Student: What chemical problem does this site pose for a nanobody?

Tutor: The target is the ferredoxin subunit of a 3-phenylpropionate/trans-cinnamate dioxygenase from Burkholderiales. The site combines a strand whose backbone is open to hydrogen bonding with exposed hydrophobic side chains and positively charged neighbours, so a binder meets polar and greasy groups side by side. All structures and outcomes here are computed, and none is backed by experiment.

Student: Here is the target sequence: MREVAIGAADSLEEGQRKLAFVDGRSVVVFNVAGQLRAIENSCPHNGASLANGRLDGSVLTCPAHGLRFDLRTGRMPGAGALCLSVLPVRIVEGQLMIALDTA

And here is the starting nanobody: EVQLVESGGGLVQPGGSLRLSCAASGFTFSKYSMSWVRQAPGKGLEWIGRILSSGSTNYNPSLQSLVTISRDNSKNTLYLQMNSLRAEDTATYYCAREEGGEIVLDYWGQGTTVTVSS

Modelled complex:
């Protein structure tokens, strides 16, 4: 597992998102109510991009088929079984650091 | 405030060429590096390439022979030239503004759709 810097943490205001391409992977980071949430930019249903998904509170809607995921947990509301691939995030000296998962 | 509006998409035959445009407003265009990305139906985002504020370009190696990125800072416009198009190049194409020195995108447009009929 390695950490990758993706820019200044204070540039990501509540409701904003950043898209990064790192090591051939697409990652999206959201600011949800002051908390930073990072995910692999791949819908677990079919691999479609989540980057343009509607965010309603903490719930992200996949633009391809309308599946919804709660960014706080990575899980679908209700009885759905699909989960986002959530990536650890921390702030180091004002920089957003994303842990890229090798497992 | 920051706006990126792509245009120039449409139906094109295999082997054809197409030039996409991206009109930028709400920021000092000449000071930002810019990227093009695309999303084929049912697929994730694929980074196509970038052009630095200096005019230097970098491309996804898998697309390098097919694409050329340019910019006209006097018109706040970013361009994507695509040649030798194939059915797999059918996608929605987005222009995006870079933040910082890596491929990290903070704003992107609504996209323009390119369909390459087989």
């Amino acid at each position: 597992m390695r950490e990758v810097a993706i820019g200044a943490a204070d540039s990501l205001e509540e409701g904003q998102r950043k898209l990064a391409f790192v090591d051939g992977r697409s990652v999206v980071v959201f600011n949800v109510a002051g908390q930073l949430r990072a995910i692999e930019n791949s819908c677990p249903h079919n691999g479609a991009s989540l980057a343009n998904g509607r965010l309603d509170g903490s719930v992200l809607t996949c633009p391809a088929h309308g599946l919804r995921f709660d960014l706080r947990t990575g899980r679908m509301p209700g009885a759905g079984a699909l989960c986002l691939s959530v990536l650890p995030v921390r702030i180091v000296e004002g920089q957003l650091m994303i842990a890229l998962d090798t497992a | 405030e920051v706006q990126l509006v792509e245009s120039g998409g449409g139906l094109v035959q295999p082997g054809g060429s197409l030039r996409l445009s991206c009109a930028a407003s709400g920021f000092t265009f000449s000071k930002y590096s810019m990227s093009w990305v695309r999303q084929a139906p049912g697929k994730g985002l694929e980074w196509i390439g970038r052009i630095l504020s200096s005019g230097s370009t970098n491309y996804n190696p898998s697309l390098q022979s097919l694409v050329t990125i340019s910019r006209d800072n006097s018109k706040n416009t970013l361009y994507l030239q695509m040649n030798s198009l194939r059915a797999e190049d059918t996608a929605t194409y987005y222009c995006a503004r870079e933040e910082g020195g890596e491929i990290v995108l903070d704003y992107w447009g609504q996209g323009t759709t390119v369909t390459v009929s087989s």

How do they meet?

Tutor: Numbering runs sequentially along each chain, without an antibody scheme. In the binder's CDR3 loop, Ile103 and Leu105 make backbone hydrogen bonds to target Phe21 and Leu19, like one strand pairing with another. Between them, Val104 rests on target Ile6 and Lys18. Binder Glu99 forms a salt bridge with that lysine and a hydrogen bond to target Ser11. From the framework, Val37, Leu45 and Trp47 gather around target Phe21, while Trp108 covers target Arg17, Leu19, Ala51 and Asn52. This design is our first template, the one to beat.

Student: What happens with Val104→Phe + Asp106→Tyr in CDR3?

Tutor: The variant ranks worse. In the template, Val104 lies against target Ile6 and Lys18, and Asp106 grazes target Arg17. With two aromatic rings in their place, no reliable complex is predicted. Crowding is plausible, but there are no new contacts to inspect.

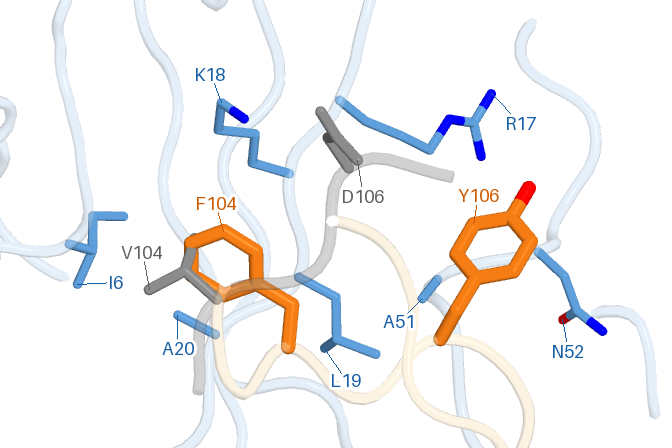
Val104→Phe + Asp106→Tyr near target Ile6, Arg17 and Lys18, with old side chains gray, new ones orange and target residues blue. Here and below, any dashes link polar atoms that lie close in one sampled model; the text goes by what most predictions agree on, which may be fewer bonds.

Student: And Glu99→Gln + Ile103→Trp?

Tutor: Computed binding goes down, and the binder cannot be placed with confidence. Glutamine lacks the charge that pairs Glu99 with target Lys18, and tryptophan is much larger than the isoleucine lying on target Phe21. Either could be responsible.

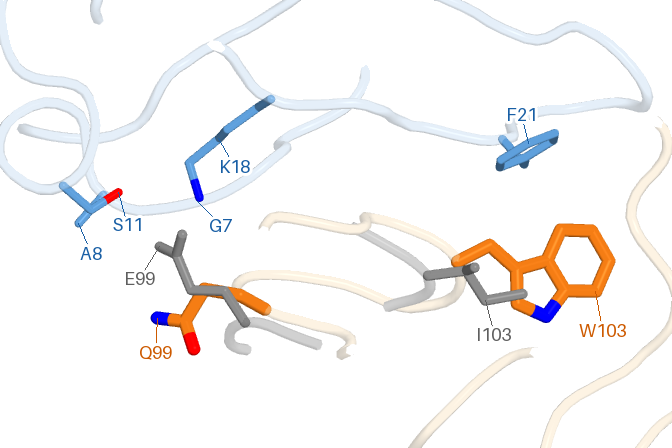
Glu99→Gln + Ile103→Trp with target Ser11, Lys18 and Phe21.

Student: How does Leu105→Val + Asp106→Glu fare?

Tutor: It ranks worse, with no dependable pose. Leu105 spans target Leu19 and Phe21, and the shorter valine may cover less of them. Glutamate keeps the charge beside target Arg17 but carries it farther from the backbone. The two effects cannot be separated.

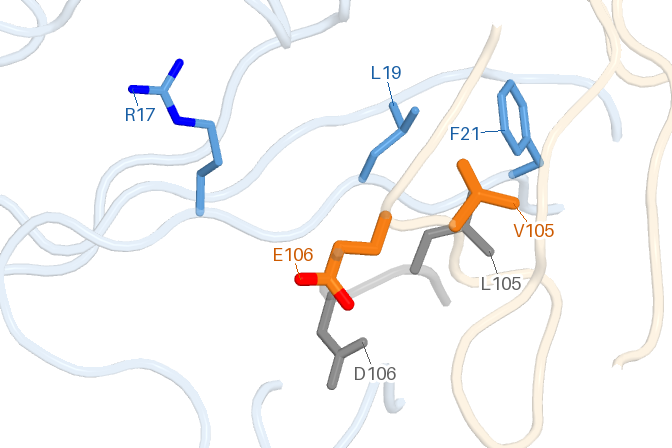
Leu105→Val + Asp106→Glu with target Arg17, Leu19 and Phe21.

Student: What about Glu99→Arg + Ile103→Met?

Tutor: This also ranks worse, and its docking is uncertain. Arginine puts a positive charge where Glu99 pairs with target Lys18, which may cause repulsion. Methionine trades the branched side chain on target Phe21 for a longer, more flexible one.

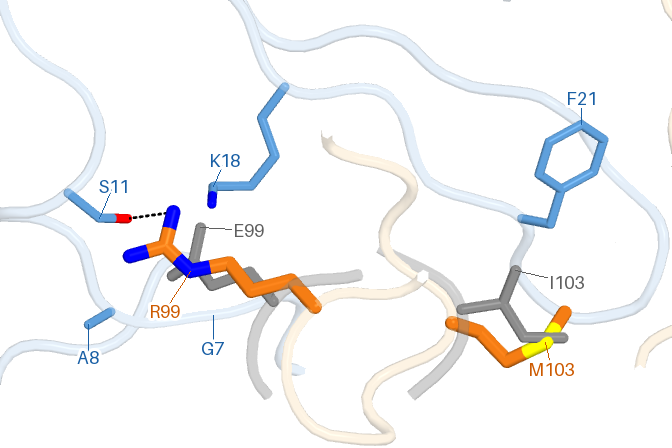
Glu99→Arg + Ile103→Met with target Ser11, Lys18 and Phe21.

Student: And Glu99→Lys + Asp106→Pro?

Tutor: Computed binding goes down, again without a trustworthy pose. Lysine cannot keep the salt bridge to target Lys18. Proline, replacing the aspartate near target Arg17, restricts the backbone right beside the paired segment and might distort it.

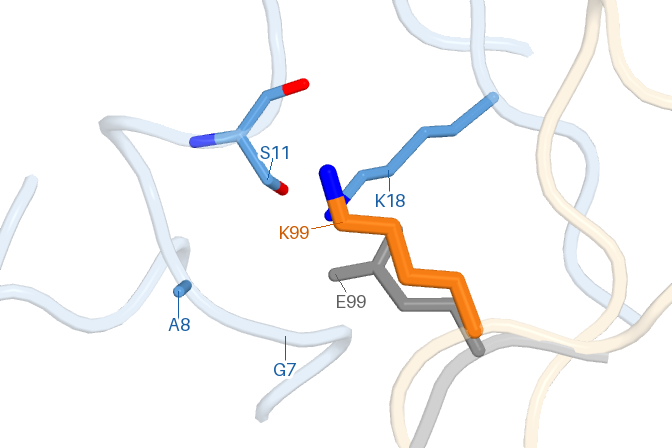
Glu99→Lys laid onto the template's pose, near target Ser11 and Lys18.

Student: What does Glu102→Ile + Ile103→Val do in CDR3?

Tutor: It ranks better and becomes the template. Glu102 has no lasting contact, whereas Ile102 brushes target Phe21. Val103 keeps both the backbone hydrogen bond and the packing with that residue. New backbone hydrogen bonds join binder Lys43 to target Ser49 and binder Gly100 to target Gly7, while the Glu99 salt bridge is lost. Isoleucine and valine branch at the beta carbon, which favors extended backbones, so the pair may suit strand pairing.

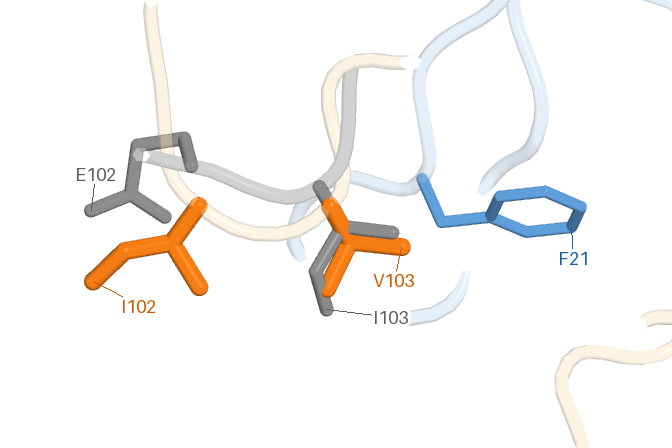
Glu102→Ile + Ile103→Val beside target Phe21.

Student: How about Glu98→Asp + Leu105→Ile, in the same loop?

Tutor: Computed binding goes up, and both mutations are carried forward. Neither acid at position 98 holds a target contact. Ile105 does what leucine does, bonding to the backbone of target Leu19 and resting on Leu19 and Phe21. The binder's Glu99 salt bridge returns and its Gly100 hydrogen bond goes. Another beta-branched residue may steady the strand, though Asp98 could contribute too.

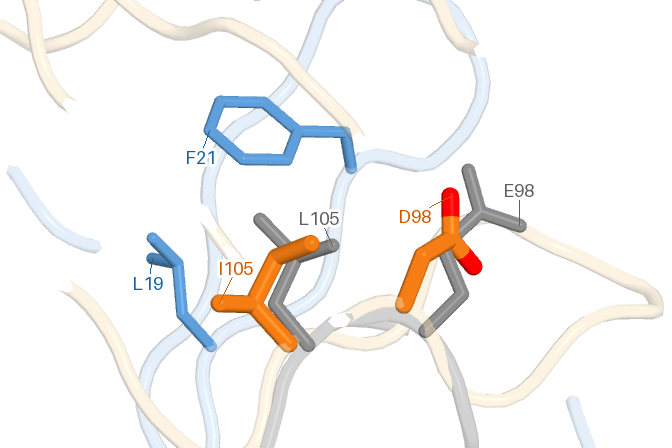
Glu98→Asp + Leu105→Ile with target Leu19 and Phe21.

Student: What of Asn58→Gln + Gly101→Lys, in CDR2 and CDR3?

Tutor: The pair ranks better and joins the template. One mutation lengthens an amide and the other replaces flexible glycine with a charged residue. Neither position engages the target steadily before or after, so the contacts do not explain the gain.

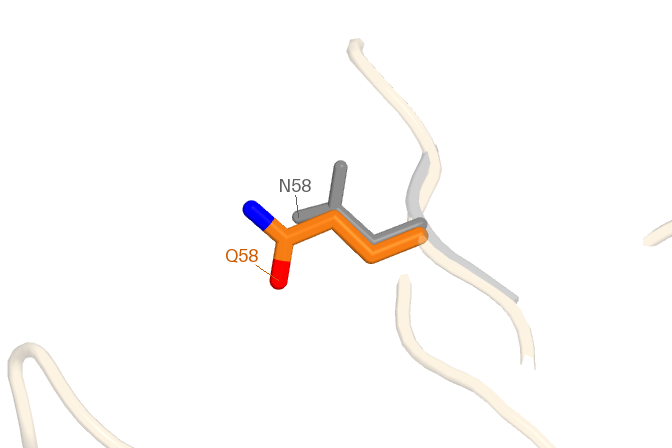
Asn58→Gln, with no target residue close enough to draw.

Student: And Lys31→Arg + Ser54→Gly, in CDR1 and CDR2?

Tutor: Computed binding is essentially unchanged, so the template stays. Exchanging one positive side chain for another and trimming a serine leaves both positions as they were, without a stable target contact.

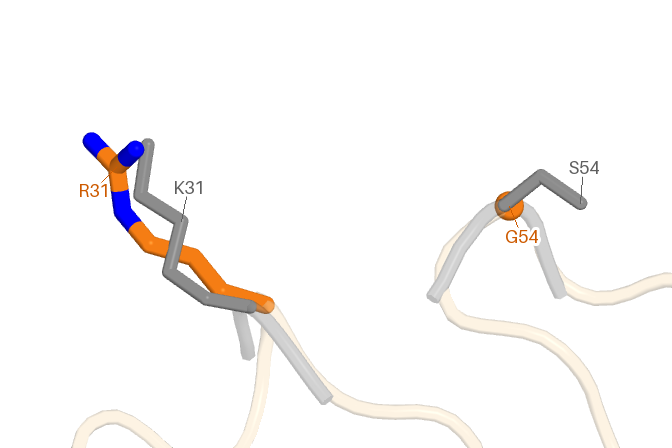
Lys31→Arg + Ser54→Gly, with no target residue in drawing range.

Student: Back in CDR3, what about Val103→Leu + Ile105→Val?

Tutor: That ranks far worse. Both positions keep their backbone hydrogen bonds, and Leu103 still lies on target Phe21. Val105, however, reaches only target Leu19 and loses Phe21, and the bond from binder Lys43 to target Ser49 disappears. New packing of binder Ile102 on target Ile6 and binder Val104 on target Ala20 does not compensate. Total side-chain size is the same, which suggests that where the bulk sits matters.

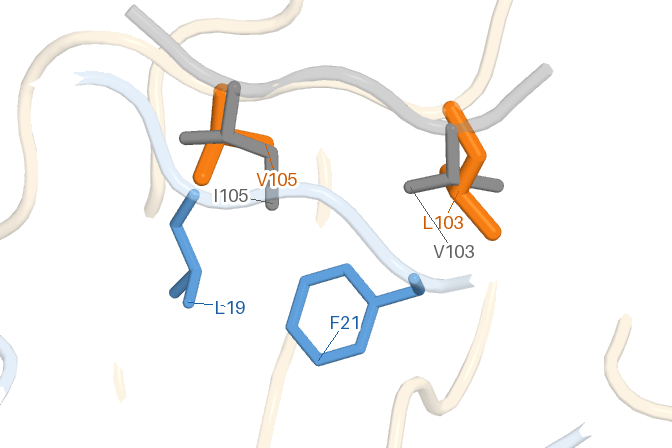
Val103→Leu + Ile105→Val against target Leu19 and Phe21.

Student: What comes of Ser33→Ala + Ser53→Thr?

Tutor: The ranking is about level, and neither is kept. A hydroxyl is removed in CDR1 and a methyl added in CDR2, at positions with no persistent target contact in either design.

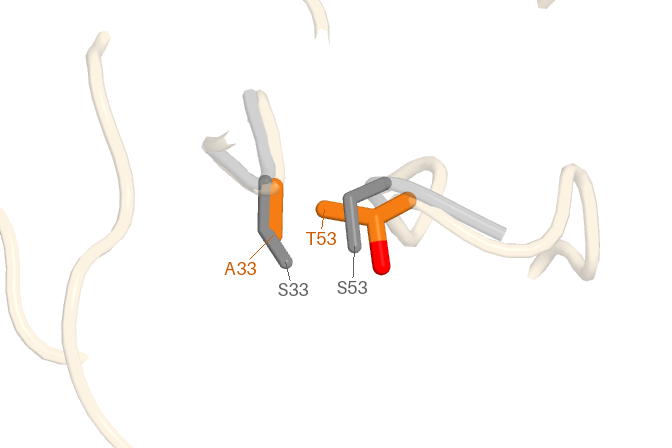
Ser33→Ala + Ser53→Thr, with no target residue near enough to show.

Student: And Ser56→Gly + Glu99→Val?

Tutor: Computed binding goes up, making this the new template. Position 56, in CDR2, has no steady contact either way. Glu99 leans on target Lys18 and forms the salt bridge, and Val99 gives up both with no replacement. The contacts do not account for the gain. An exposed salt bridge often contributes little because both charges are already well solvated, which may be why this one is dispensable.

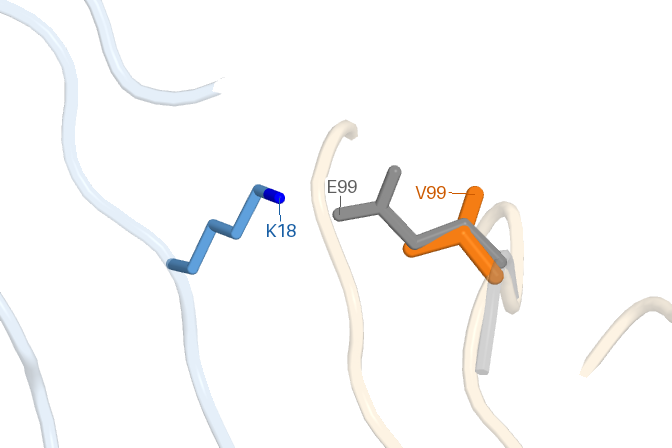
Glu99→Val near target Lys18.

Student: How does Ile102→Val + Val104→Tyr compare?

Tutor: It ranks far worse. In the current template Ile102 sits on target Val4, whereas Val102 meets target Ile6. Tyr104 keeps valine's contacts with target Ile6 and Lys18 and adds Gly7, Leu19 and Ala20. Touching more of the target need not mean fitting it better: the ring may strain the pairing, or losing the contact with target Val4 may be costly.

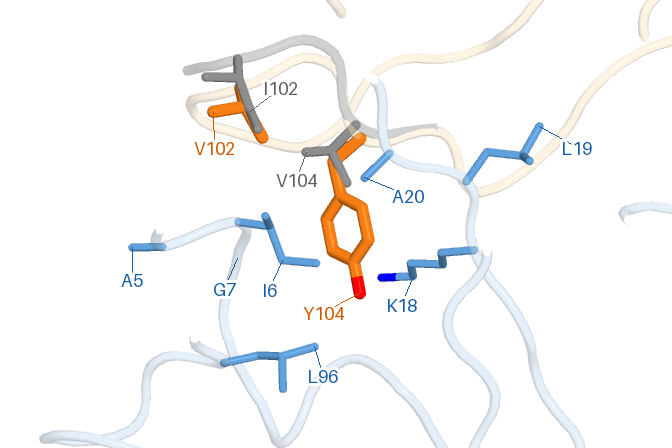
Ile102→Val + Val104→Tyr among target Ile6, Gly7, Lys18, Leu19 and Ala20.

Student: What happens with Val103→Tyr + Tyr107→Trp, both in CDR3?

Tutor: Computed binding goes down sharply, and no convincing complex emerges. In the template, Val103 bonds to and rests on target Phe21, while Tyr107 only skims target Gln16. The binder's framework also surrounds that phenylalanine, so there may be little room for tyrosine at 103, although the tryptophan cannot be cleared.

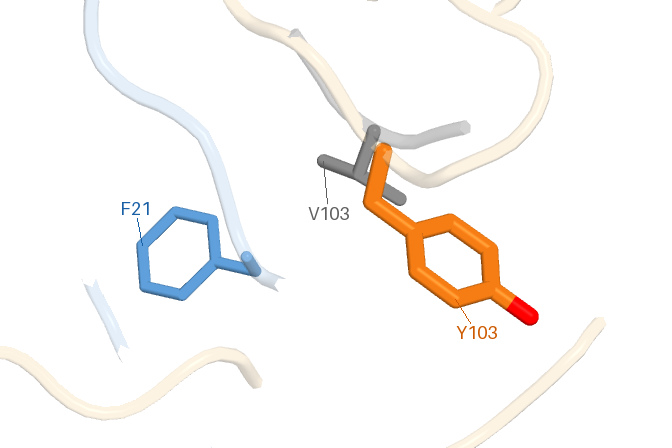
Val103→Tyr beside target Phe21.

Student: And Ile105→Thr + Asp106→Tyr?

Tutor: This variant ranks far worse and has no reliable placement. In this template, Ile105 bonds to and packs against target Leu19, and Asp106 lies against target Lys18. Threonine keeps the branching but brings a hydroxyl to a greasy spot, while tyrosine removes a negative charge beside the lysine. Both are plausible costs.

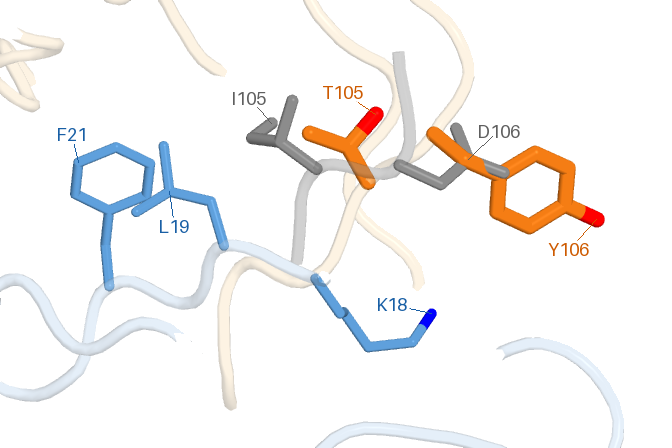
Ile105→Thr + Asp106→Tyr with target Lys18, Leu19 and Phe21.

Student: What about Ile102→Thr + Ile105→Val?

Tutor: Computed binding goes down. Where Ile102 packs against target Val4, Thr102 only grazes Val4 and Ala5. Val105 retains the backbone bond and packing with target Leu19. Both new residues are beta-branched, so branching alone seems insufficient, and hydrophobic reach probably counts as well.

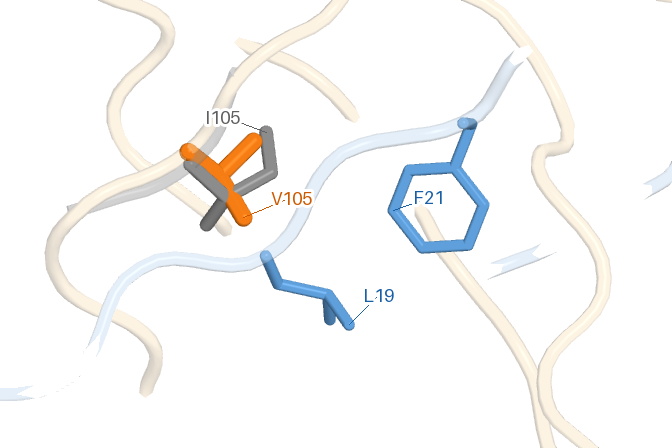
Ile105→Val with target Leu19 and Phe21.

Student: How does Val103→Met + Tyr107→Gln do?

Tutor: It ranks far worse. Met103 keeps the backbone hydrogen bond to target Phe21 but loses valine's packing on it, and Gln107 loses tyrosine's light contact with target Gln16. A flexible chain may cover the ring less well than compact valine, though that mutation is not isolated.

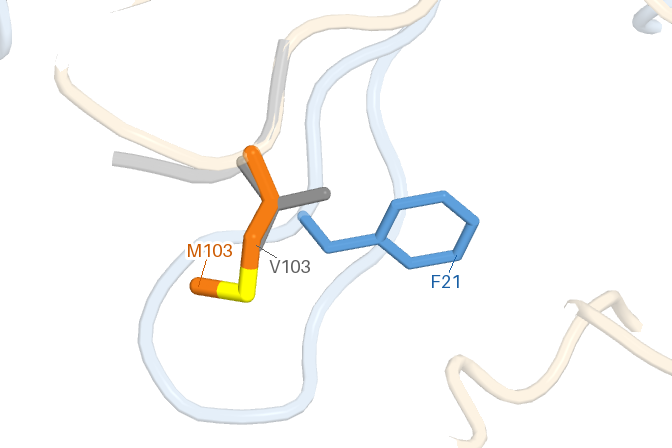
Val103→Met beside target Phe21.

Student: And Val104→Trp + Asp106→Tyr?

Tutor: Computed binding goes down steeply, leaving no credible pose. Two large rings replace the valine on target Ile6 and Lys18 and the aspartate on that same lysine. They may be too bulky to let the backbones approach.

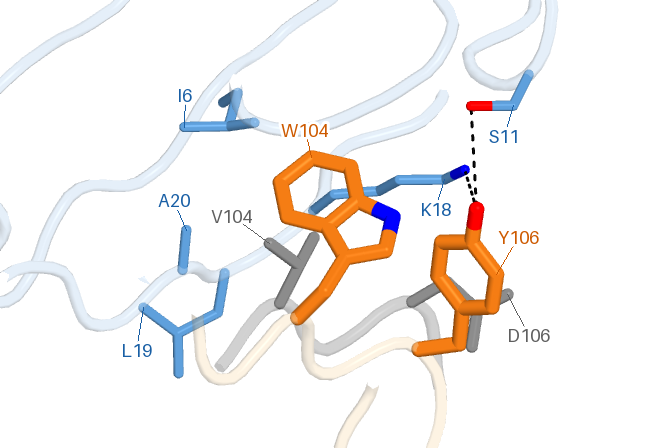
Val104→Trp + Asp106→Tyr near target Ile6, Lys18 and Leu19.

Student: What does Ile105→Leu + Asp106→Ser give?

Tutor: A far worse ranking, with the binder's position unresolved. The template's contacts here are with target Leu19 and Lys18. Leucine at 105 supports a pose in the starting design, so suspicion falls on losing the aspartate, but the surrounding sequence differs and that remains an inference.

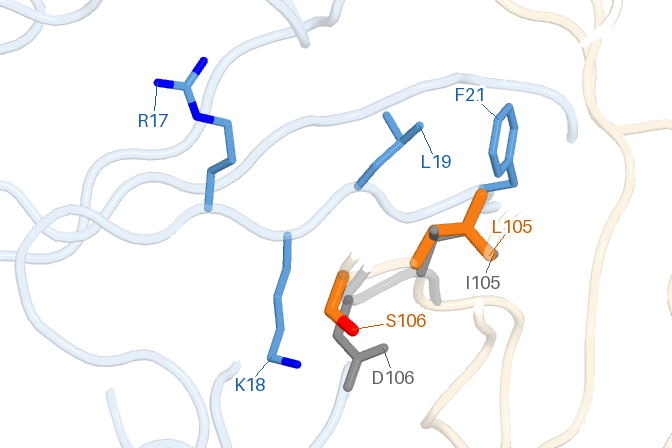
Ile105→Leu + Asp106→Ser with target Arg17, Lys18, Leu19 and Phe21.

Student: Which design is best overall?

Tutor: The template carrying Ser56→Gly + Asn58→Gln + Glu98→Asp + Glu99→Val + Gly101→Lys + Glu102→Ile + Ile103→Val + Leu105→Ile. It ranks far better than the start, and its interface is predicted with moderate confidence.

Its sequence is: EVQLVESGGGLVQPGGSLRLSCAASGFTFSKYSMSWVRQAPGKGLEWIGRILSSGGTQYNPSLQSLVTISRDNSKNTLYLQMNSLRAEDTATYYCARDVGKIVVIDYWGQGTTVTVSS

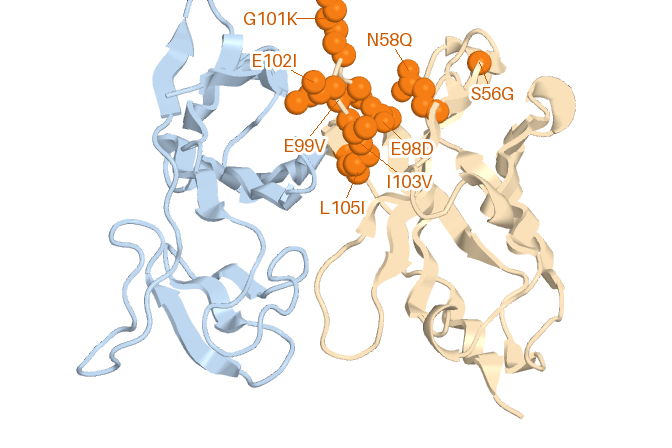
The whole final complex, with the target pale blue, the binder pale orange and side chains that differ from the start as orange spheres.

Student: So what does this target want from a binder?

Tutor: The predictions favor a CDR3 strand whose positions 103 and 105 hydrogen-bond to the backbone of target Phe21 and Leu19. Framework Val37, Leu45, Trp47 and Trp108 cover the same hydrophobic patch, and Lys43 bonds to the backbone of target Ser49, though no variant tests these residues.

Along the binder's strand, they favor hydrophobic, beta-branched side chains of particular sizes: isoleucine at 102 on target Val4, valine at 103 on target Phe21, valine at 104 on target Ile6 and Lys18, and isoleucine at 105 on target Leu19. Aspartate is favored at 106, beside target Lys18, since every variant replacing it lacks a reliable pose. The salt bridge from position 99 appears optional.

They disfavor aromatic rings at 103 or 104, longer chains at 103, smaller or polar residues at 102 and 105, and possibly positive charge at 99. Because all the mutations come in pairs, these preferences are patterns across variants, and no single mutation's effect is established.